# Fitting a helical minibinder to a bacterial DUF3052 protein

How does a small protein grip a surface where acidic side chains lie among hydrophobic ones? Nonpolar groups benefit from burial, but carboxylates and backbone groups pay for losing water unless they find new partners. That was the problem facing an 83-residue minibinder at this site on a bacterial DUF3052 domain-containing protein.

Here is the target: MNSAHSPAATVERLGINKDQLILEVGFDTTDCDQALRDAITSKSGAPFLDATAQEVVDVVILWWREDDGDLVDELVDALTYLTEDGPIWLFTPKMGRSGYVEASDIQDAAPTAGMSVTTSFSVGADWSATRFVARHAGSNKKKSK

And here is the starting binder: QEEEDESIERIAKAIKKLRRLLFEAYEEYEEAKEEADDDDDDDDDKEFSEEKIEIYSRILERFEERLEFFEEFLERRRRRSQQ

Predicted complex (target, then binder):
């Protein structure tokens, strides 16, 4: 509660807004941050969707550990659910924790999945958050000349 | 009714995004195939090209599968709303 990165402050950094549809993948009560999860749904005003939902979502939250499979495949799957501008927030264990994912592996997966990494930061004591967006997402910044 | 129209529009935009991503992945796939067939390739270039073929083949399959799902879903929603 007295941490510089309270759940509410983290939710603001994630850019979660009211009425957003949010897909969550990989949550586990044994290692994930339930307080953050509760803060996110409190801000959005709705429970998370899971992978069985047949919806286009605004945000994907993905709790990922090194042993969870192929990161590129999982990012591509997540991307197929997203609106044109929506981010994936990848949560990976920090160095020294079981399931730690090297930053270089995260960086290398993005372009192959058709995405760019835009930011990363620490979430509590145990997780790092990394933001992915589709390259050309919802912008007239692309120049065709 | 208003929520359904917004949902249809969101799905249509997602389809547009998937079509762009599919086209870009297909270009990468075809380029990798051309490089793998080049007689001038050395062993490292050939191995890299073959790895790209495998990766983009999986990506294409996932995009095509999801695109088919959303296109079919959108068509069913539009037909029911017009009857």
């Amino acid at each position: 509660m007295n941490s510089a990165h309270s759940p509410a402050a983290t939710v603001e950094r994630l850019g979660i807004n009211k009425d957003q549809l949010i897909l969550e993948v990989g949550f586990d009560t044994t290692d994930c941050d339930q307080a953050l999860r509760d803060a996110i749904t409190s801000k959005s005003g709705a429970p998370f969707l899971d992978a069985t939902a047949q919806e286009v979502v605004d945000v994907v939250i993905l709790w990922w550990r090194e042993d969870d499979g192929d990161l590129v495949d999982e990012l591509v799957d997540a991307l197929t659910y997203l609106t044109e501008d929506g981010p994936i927030w990848l949560f990976t264990p920090k160095m020294g924790r079981s399931g730690y994912v090297e930053a270089s592996d995260i960086q290398d997966a993005a372009p192959t999945a058709g995405m760019s990494v835009t930011t990363s930061f620490s979430v509590g004591a145990d997780w790092s958050a990394t933001r992915f967006v589709a390259r050309h997402a919802g912008s007239n910044k692309k120049k065709s000349k | 009714q208003e929520e359904e129209d917004e949902s249809i529009e969101r799905i249509a935009k997602a389809i547009k995004k998937l079509r762009r991503l599919l086209f870009e992945a297909y270009e990468e796939y075809e380029e990798a195939k051309e490089e793998a067939d080049d007689d001038d390739d050395d062993d490292d270039d050939k191995e890299f090209s073959e790895e790209k073929i495998e990766i983009y083949s999986r990506i294409l399959e996932r995009f095509e599968e999801r695109l088919e799902f959303f296109e079919e879903f959108l068509e069913r929603r539009r037909r029911r709303s017009q009857q």

All structures and binding outcomes were computed, and none was checked by experiment. Each design mutated the current lead, meaning the best binder up to that point.

## p.Arg20Phe + p.Glu24Ala

With p.Arg20Phe + p.Glu24Ala, the binder was predicted to bind about as well as before. On its first helix, Arg20 had rested against target His136, and the phenylalanine ring reached target Ala137 as well. Position 24 had no lasting contact in either form. The broader packing brought no evident benefit, so the starting binder remained the current lead.

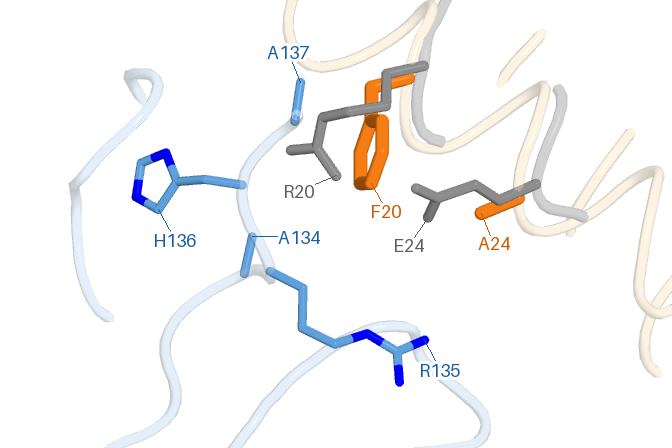
Here is p.Arg20Phe + p.Glu24Ala, with old side chains in gray, new ones in orange, and target residues including His136 and Ala137 in blue. Here and below, any dashes link polar atoms that lie close in one sampled model; the text follows the consensus of the predictions, so the two can differ.

## p.Glu24Ile

The mutation p.Glu24Ile had essentially no effect on predicted binding. Where glutamate had lacked a regular partner, isoleucine grazed target Arg135 and Ala137, while binder Arg62 lost its packing and salt bridge with target Asp73. Position 24 appeared peripheral, and the glutamate stayed.

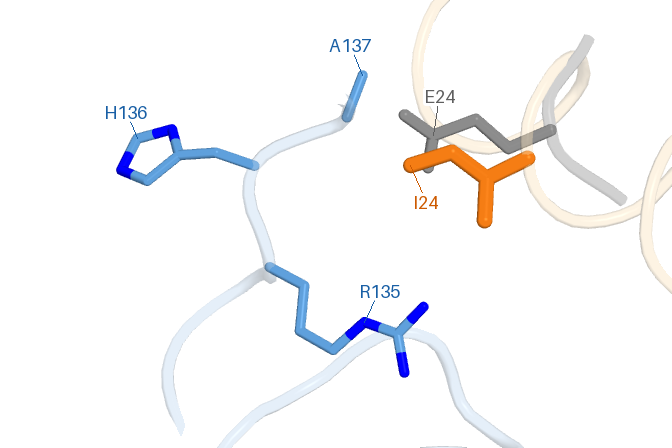
We see p.Glu24Ile beside target Arg135, His136 and Ala137.

## p.Arg10His

Given p.Arg10His, the design was expected to fall short of the current lead. This first-helix arginine had formed a salt bridge with target Asp58 and a hydrogen bond to the backbone of target Val56. Histidine, shorter and mostly neutral, kept neither, and binder Arg62 again let go of target Asp73. Losing the arginine's bonds with nothing in return probably explained the decline, and the mutation was dropped.

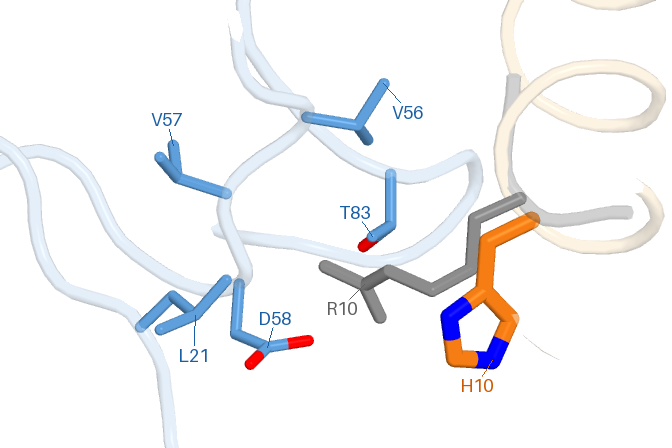
This is p.Arg10His near target Val56 and Asp58.

## p.Lys17Ile + p.Phe73Ser

After p.Lys17Ile + p.Phe73Ser, the binder showed a large loss in predicted affinity. Lys17, on the first helix, had hydrogen-bonded to the backbone of target Leu79 and Leu82 and leaned on target Glu84. Phe73, on the second, had brushed target Gln54. This design could not be placed reliably on the target, so its contacts could not tell us which mutation mattered. Both were discarded.

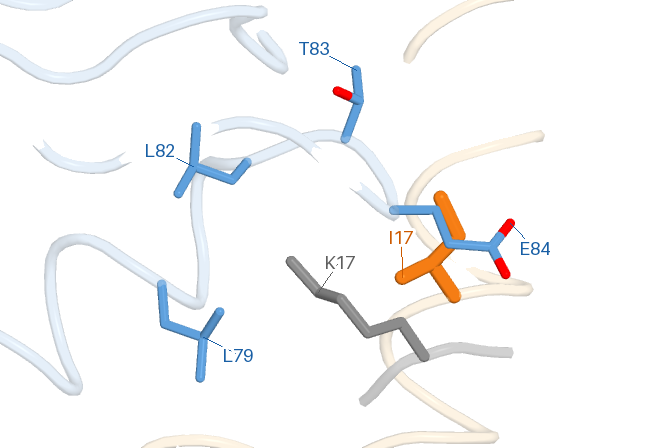
Target Leu79, Leu82 and Glu84 appear with p.Lys17Ile.

## p.Lys17Tyr + p.Phe69Asn

With p.Lys17Tyr + p.Phe69Asn, the binder was predicted to bind much like the current lead. Tyrosine gave up the lysine's backbone bonds but lay against target Leu79 and Glu84. On the second helix, Asn69 only skimmed target Gln54, where phenylalanine had packed.

Elsewhere, binder Arg20, Phe70 and Phe73 engaged target Glu84, Glu55 and Gln54, respectively, while binder Ile59 left target Thr112. Gains and losses may have cancelled, and neither mutation was kept.

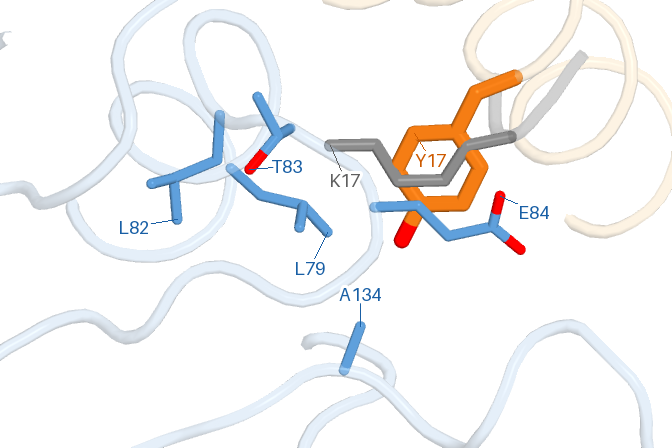
Here p.Lys17Tyr is drawn with target Leu79, Leu82 and Glu84.

## p.Arg58His

The mutation p.Arg58His weakened predicted binding. From the second helix, arginine had formed salt bridges with target Asp70 and Asp73, whereas histidine scarcely reached the latter. Neighboring carboxylates plausibly favored a long, positively charged side chain, and the arginine stayed.

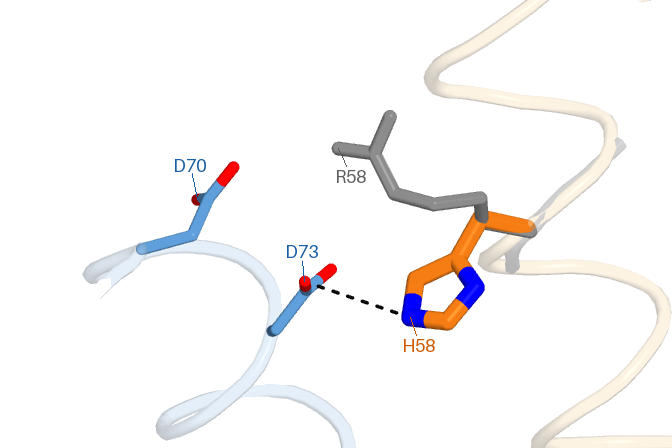
We see p.Arg58His with target Asp70 and Asp73.

## p.Ala14Gln + p.Glu28Met

Given p.Ala14Gln + p.Glu28Met, both on the first helix, the design was expected to surpass the current lead. Glutamine preserved the alanine's packing against target Val56 and added hydrogen bonds to the backbone of target Thr80 and Leu82. Position 28 had no persistent contact before or after. Binder Arg20 also gained a salt bridge to target Glu84, while binder Arg62 lost its hold on target Asp73.

An amide long enough to satisfy exposed backbone groups was the natural explanation, although neither mutation was tested alone. Both went forward in the new current lead.

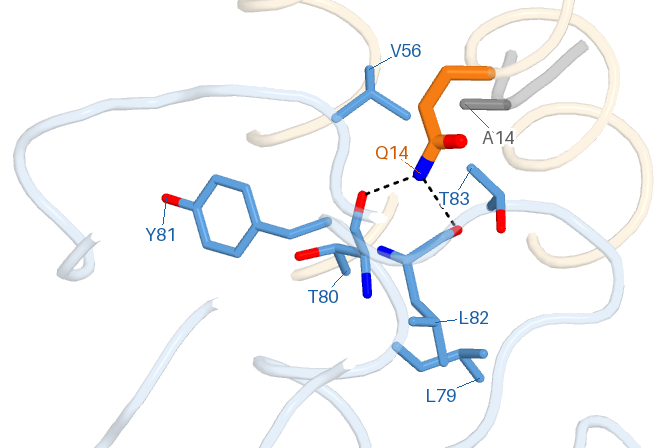
This is p.Ala14Gln beside target Val56, Thr80 and Leu82.

## p.Gln14Arg + p.Arg20Lys

After p.Gln14Arg + p.Arg20Lys, computed affinity fell sharply. Binder Gln14 had contacted target Val56, Thr80 and Leu82, and binder Arg20 had paired with target Glu84, but no trustworthy bound arrangement emerged for their replacements. Perhaps the bulkier, charged arginine did not fit where glutamine had, though the lysine could also have contributed. The pair was rejected.

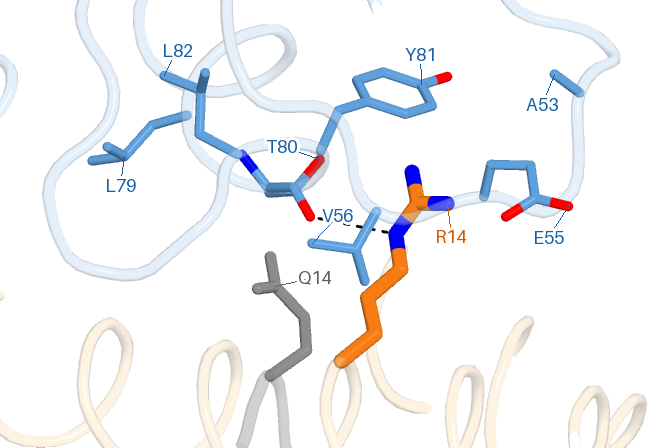
Target Val56, Thr80 and Leu82 accompany p.Gln14Arg.

## p.Phe73Val

With p.Phe73Val, the binder was predicted to bind better than the current lead. Phenylalanine had only brushed target Gln54, whereas valine settled against it, and binder Arg77 gained a hydrogen bond to that residue's backbone. So a smaller side chain made the fuller contact, possibly by letting this stretch of the second helix sit closer. This design became the current lead.

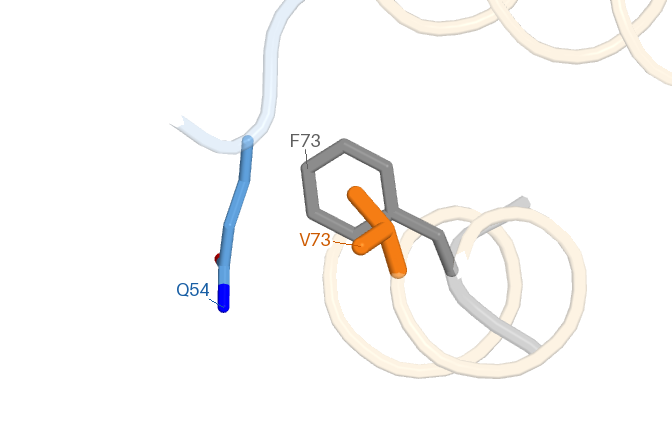
Here is p.Phe73Val next to target Gln54.

## p.Lys52Gln

The mutation p.Lys52Gln left modelled binding about the same. Neither side chain at this second-helix position held on to the target, which probably explained why removing the charge mattered so little. The current lead stood.

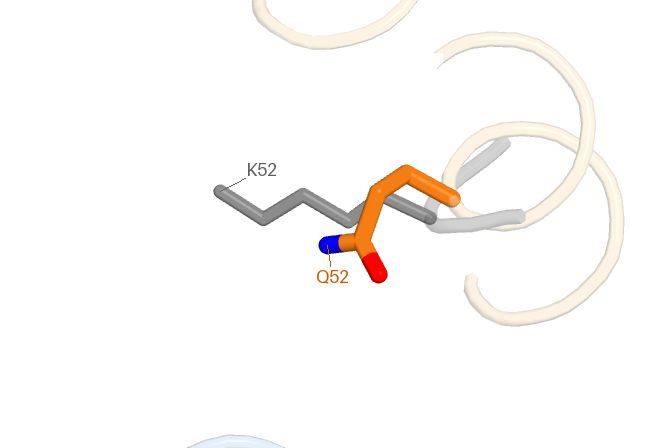
We see p.Lys52Gln, with no target residue near enough to draw.

## p.Arg10Glu + p.Phe69Tyr

Given p.Arg10Glu + p.Phe69Tyr, the design was expected to roughly equal the current lead. Glutamate rested on target Val56 but lost the arginine's backbone bond there and its salt bridge to target Asp58. Tyrosine kept the ring's packing on target Gln54 and added hydrogen bonds to the backbone of target Ala51 and Gln54. Its hydroxyl may have paid for the lost arginine, but the pair was not adopted.

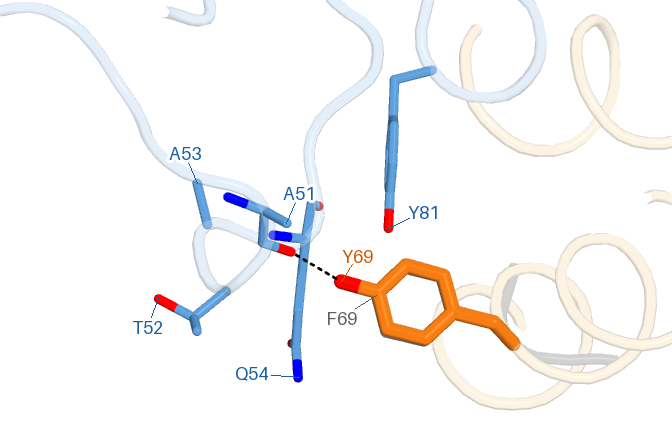
This is p.Phe69Tyr with target Ala51 and Gln54.

## p.Leu67Ile + p.Arg77Lys

After p.Leu67Ile + p.Arg77Lys, predicted affinity was on a par with the current lead. Second-helix position 67 had no stable target contact either way. Lysine retained the arginine's salt bridge to target Glu55 but lost the backbone bond to target Gln54.

Meanwhile, binder Ser7 hydrogen-bonded to target Glu55, binder Arg10 packed against target Val56, and binder Lys17 lost its packing with target Leu79. These shifts may have balanced out, and neither mutation went forward.

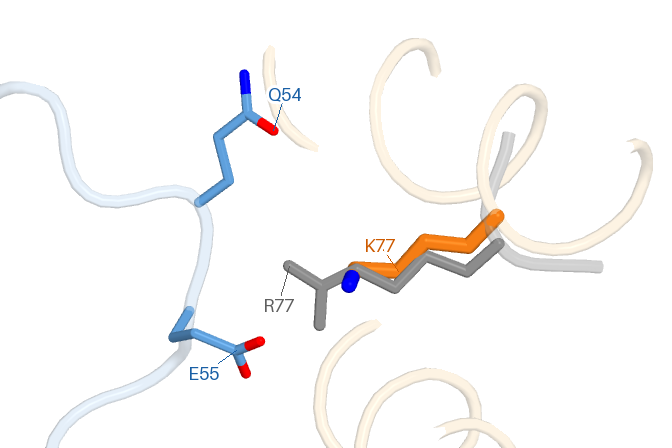
Target Gln54 and Glu55 appear beside p.Arg77Lys.

## p.Leu21Tyr + p.Glu50Lys

With p.Leu21Tyr + p.Glu50Lys, the binder was predicted to bind much as before. On the first helix, tyrosine kept the leucine's contact with target Leu79 and extended to target His136. Binder position 50 remained without a regular partner. Again binder Arg10 gained packing on target Val56, while binder Lys17 lost it on target Leu79. Reaching further offered no evident advantage, and the current lead stayed.

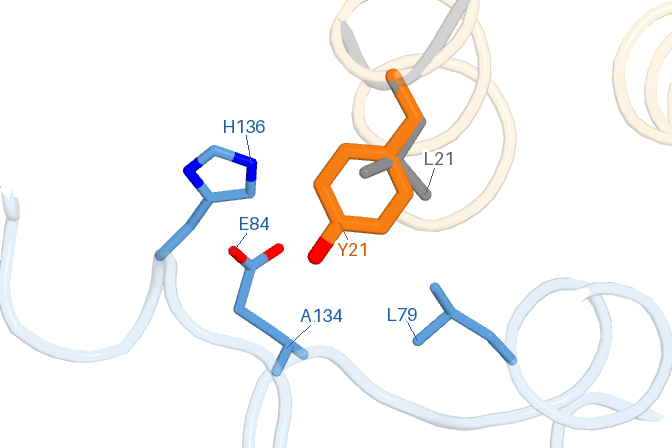
Here is p.Leu21Tyr near target Leu79 and His136.

## p.Lys17Leu + p.Ile55Ala

Together, p.Lys17Leu + p.Ile55Ala had no appreciable effect on computed binding. Leucine stayed against target Glu84 but surrendered the lysine's contacts with target Leu79 and Leu82. Second-helix position 55 grazed target Thr112 in both forms, and binder Ile59 gained packing there. As with tyrosine earlier, the lysine's backbone bonds seemed replaceable, although this pair was not retained.

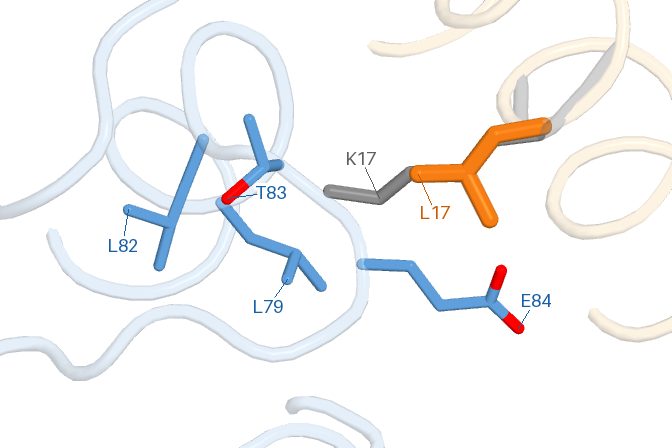
We see p.Lys17Leu alongside target Leu79, Leu82 and Glu84.

## p.Tyr56His

Given p.Tyr56His, the design was expected to about match the current lead. The second-helix tyrosine had lain against target Thr112, which the smaller histidine only skimmed. That packing apparently contributed little, and the current lead was unchanged.

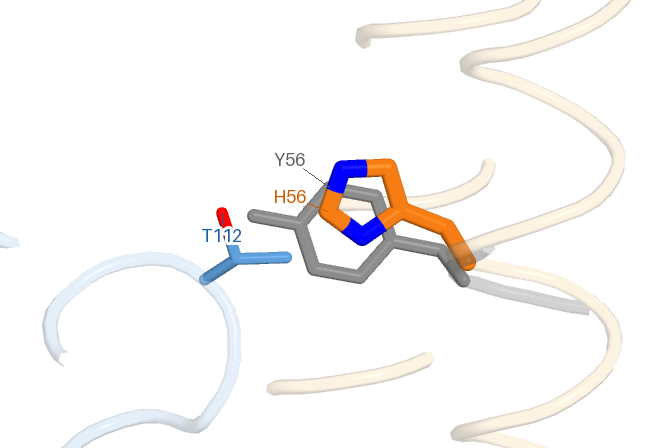
This is p.Tyr56His beside target Thr112.

## p.Arg10Gly + p.Phe69Tyr

After p.Arg10Gly + p.Phe69Tyr, modelled affinity stayed about level with the current lead. Glycine lost the arginine's bonds to target Val56 and Asp58, keeping only a faint touch on the valine. Tyrosine again supplemented the ring's packing with backbone bonds to target Ala51 and Gln54. Compensation was plausible, but the tyrosine was never tested alone. The pair was set aside.

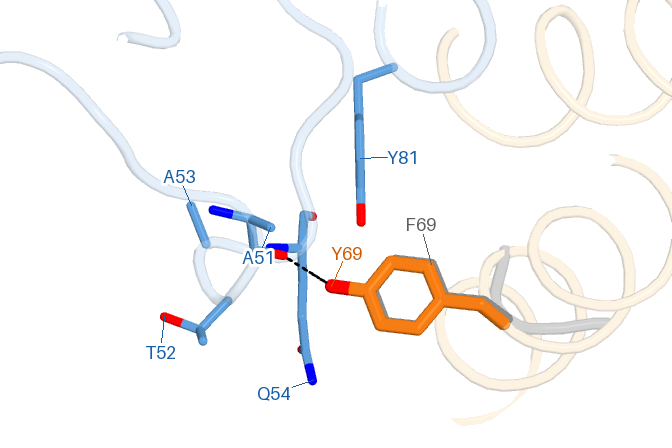
Target Ala51, Gln54 and Tyr81 are drawn with p.Phe69Tyr.

## p.Ala14Gln + p.Glu28Met + p.Phe73Val

The best design overall carried p.Ala14Gln + p.Glu28Met + p.Phe73Val. It was predicted to bind far better than the starting binder, with a confidently modelled interface.

Here is its sequence: QEEEDESIERIAKQIKKLRRLLFEAYEMYEEAKEEADDDDDDDDDKEFSEEKIEIYSRILERFEERLEFFEEVLERRRRRSQQ

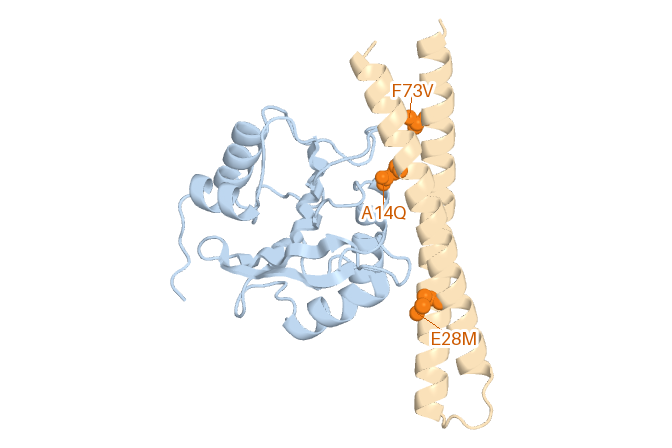
The whole complex shows the target in pale blue, the binder in pale orange, and side chains changed from the start as orange spheres.

So what did this target want? The predictions favored long, positive side chains facing its carboxylates: binder Arg10 at target Asp58, and binder Arg58 at target Asp70 and Asp73. Binder Arg20, Arg66 and Arg77 likewise paired with target Glu84, Asp77 and Glu55. Among them, binder Leu18, Leu21, Ile59, Phe63 and Phe70 covered the patch around target Val56, Val76, Leu79 and Thr80, though most of these were never varied.

The predictions also favored compact valine at binder position 73 and, alongside Met28, a glutamine at 14 that could bond to the target's backbone. They disfavored histidine at binder positions 10 and 58 and, most strongly, the combinations p.Lys17Ile + p.Phe73Ser and p.Gln14Arg + p.Arg20Lys. Designs with extra packing near target His136 gained nothing apparent. The modelled recipe was to cover the hydrophobic patch, pair the surrounding charges, and reach exposed backbone with side chains of a suitable size.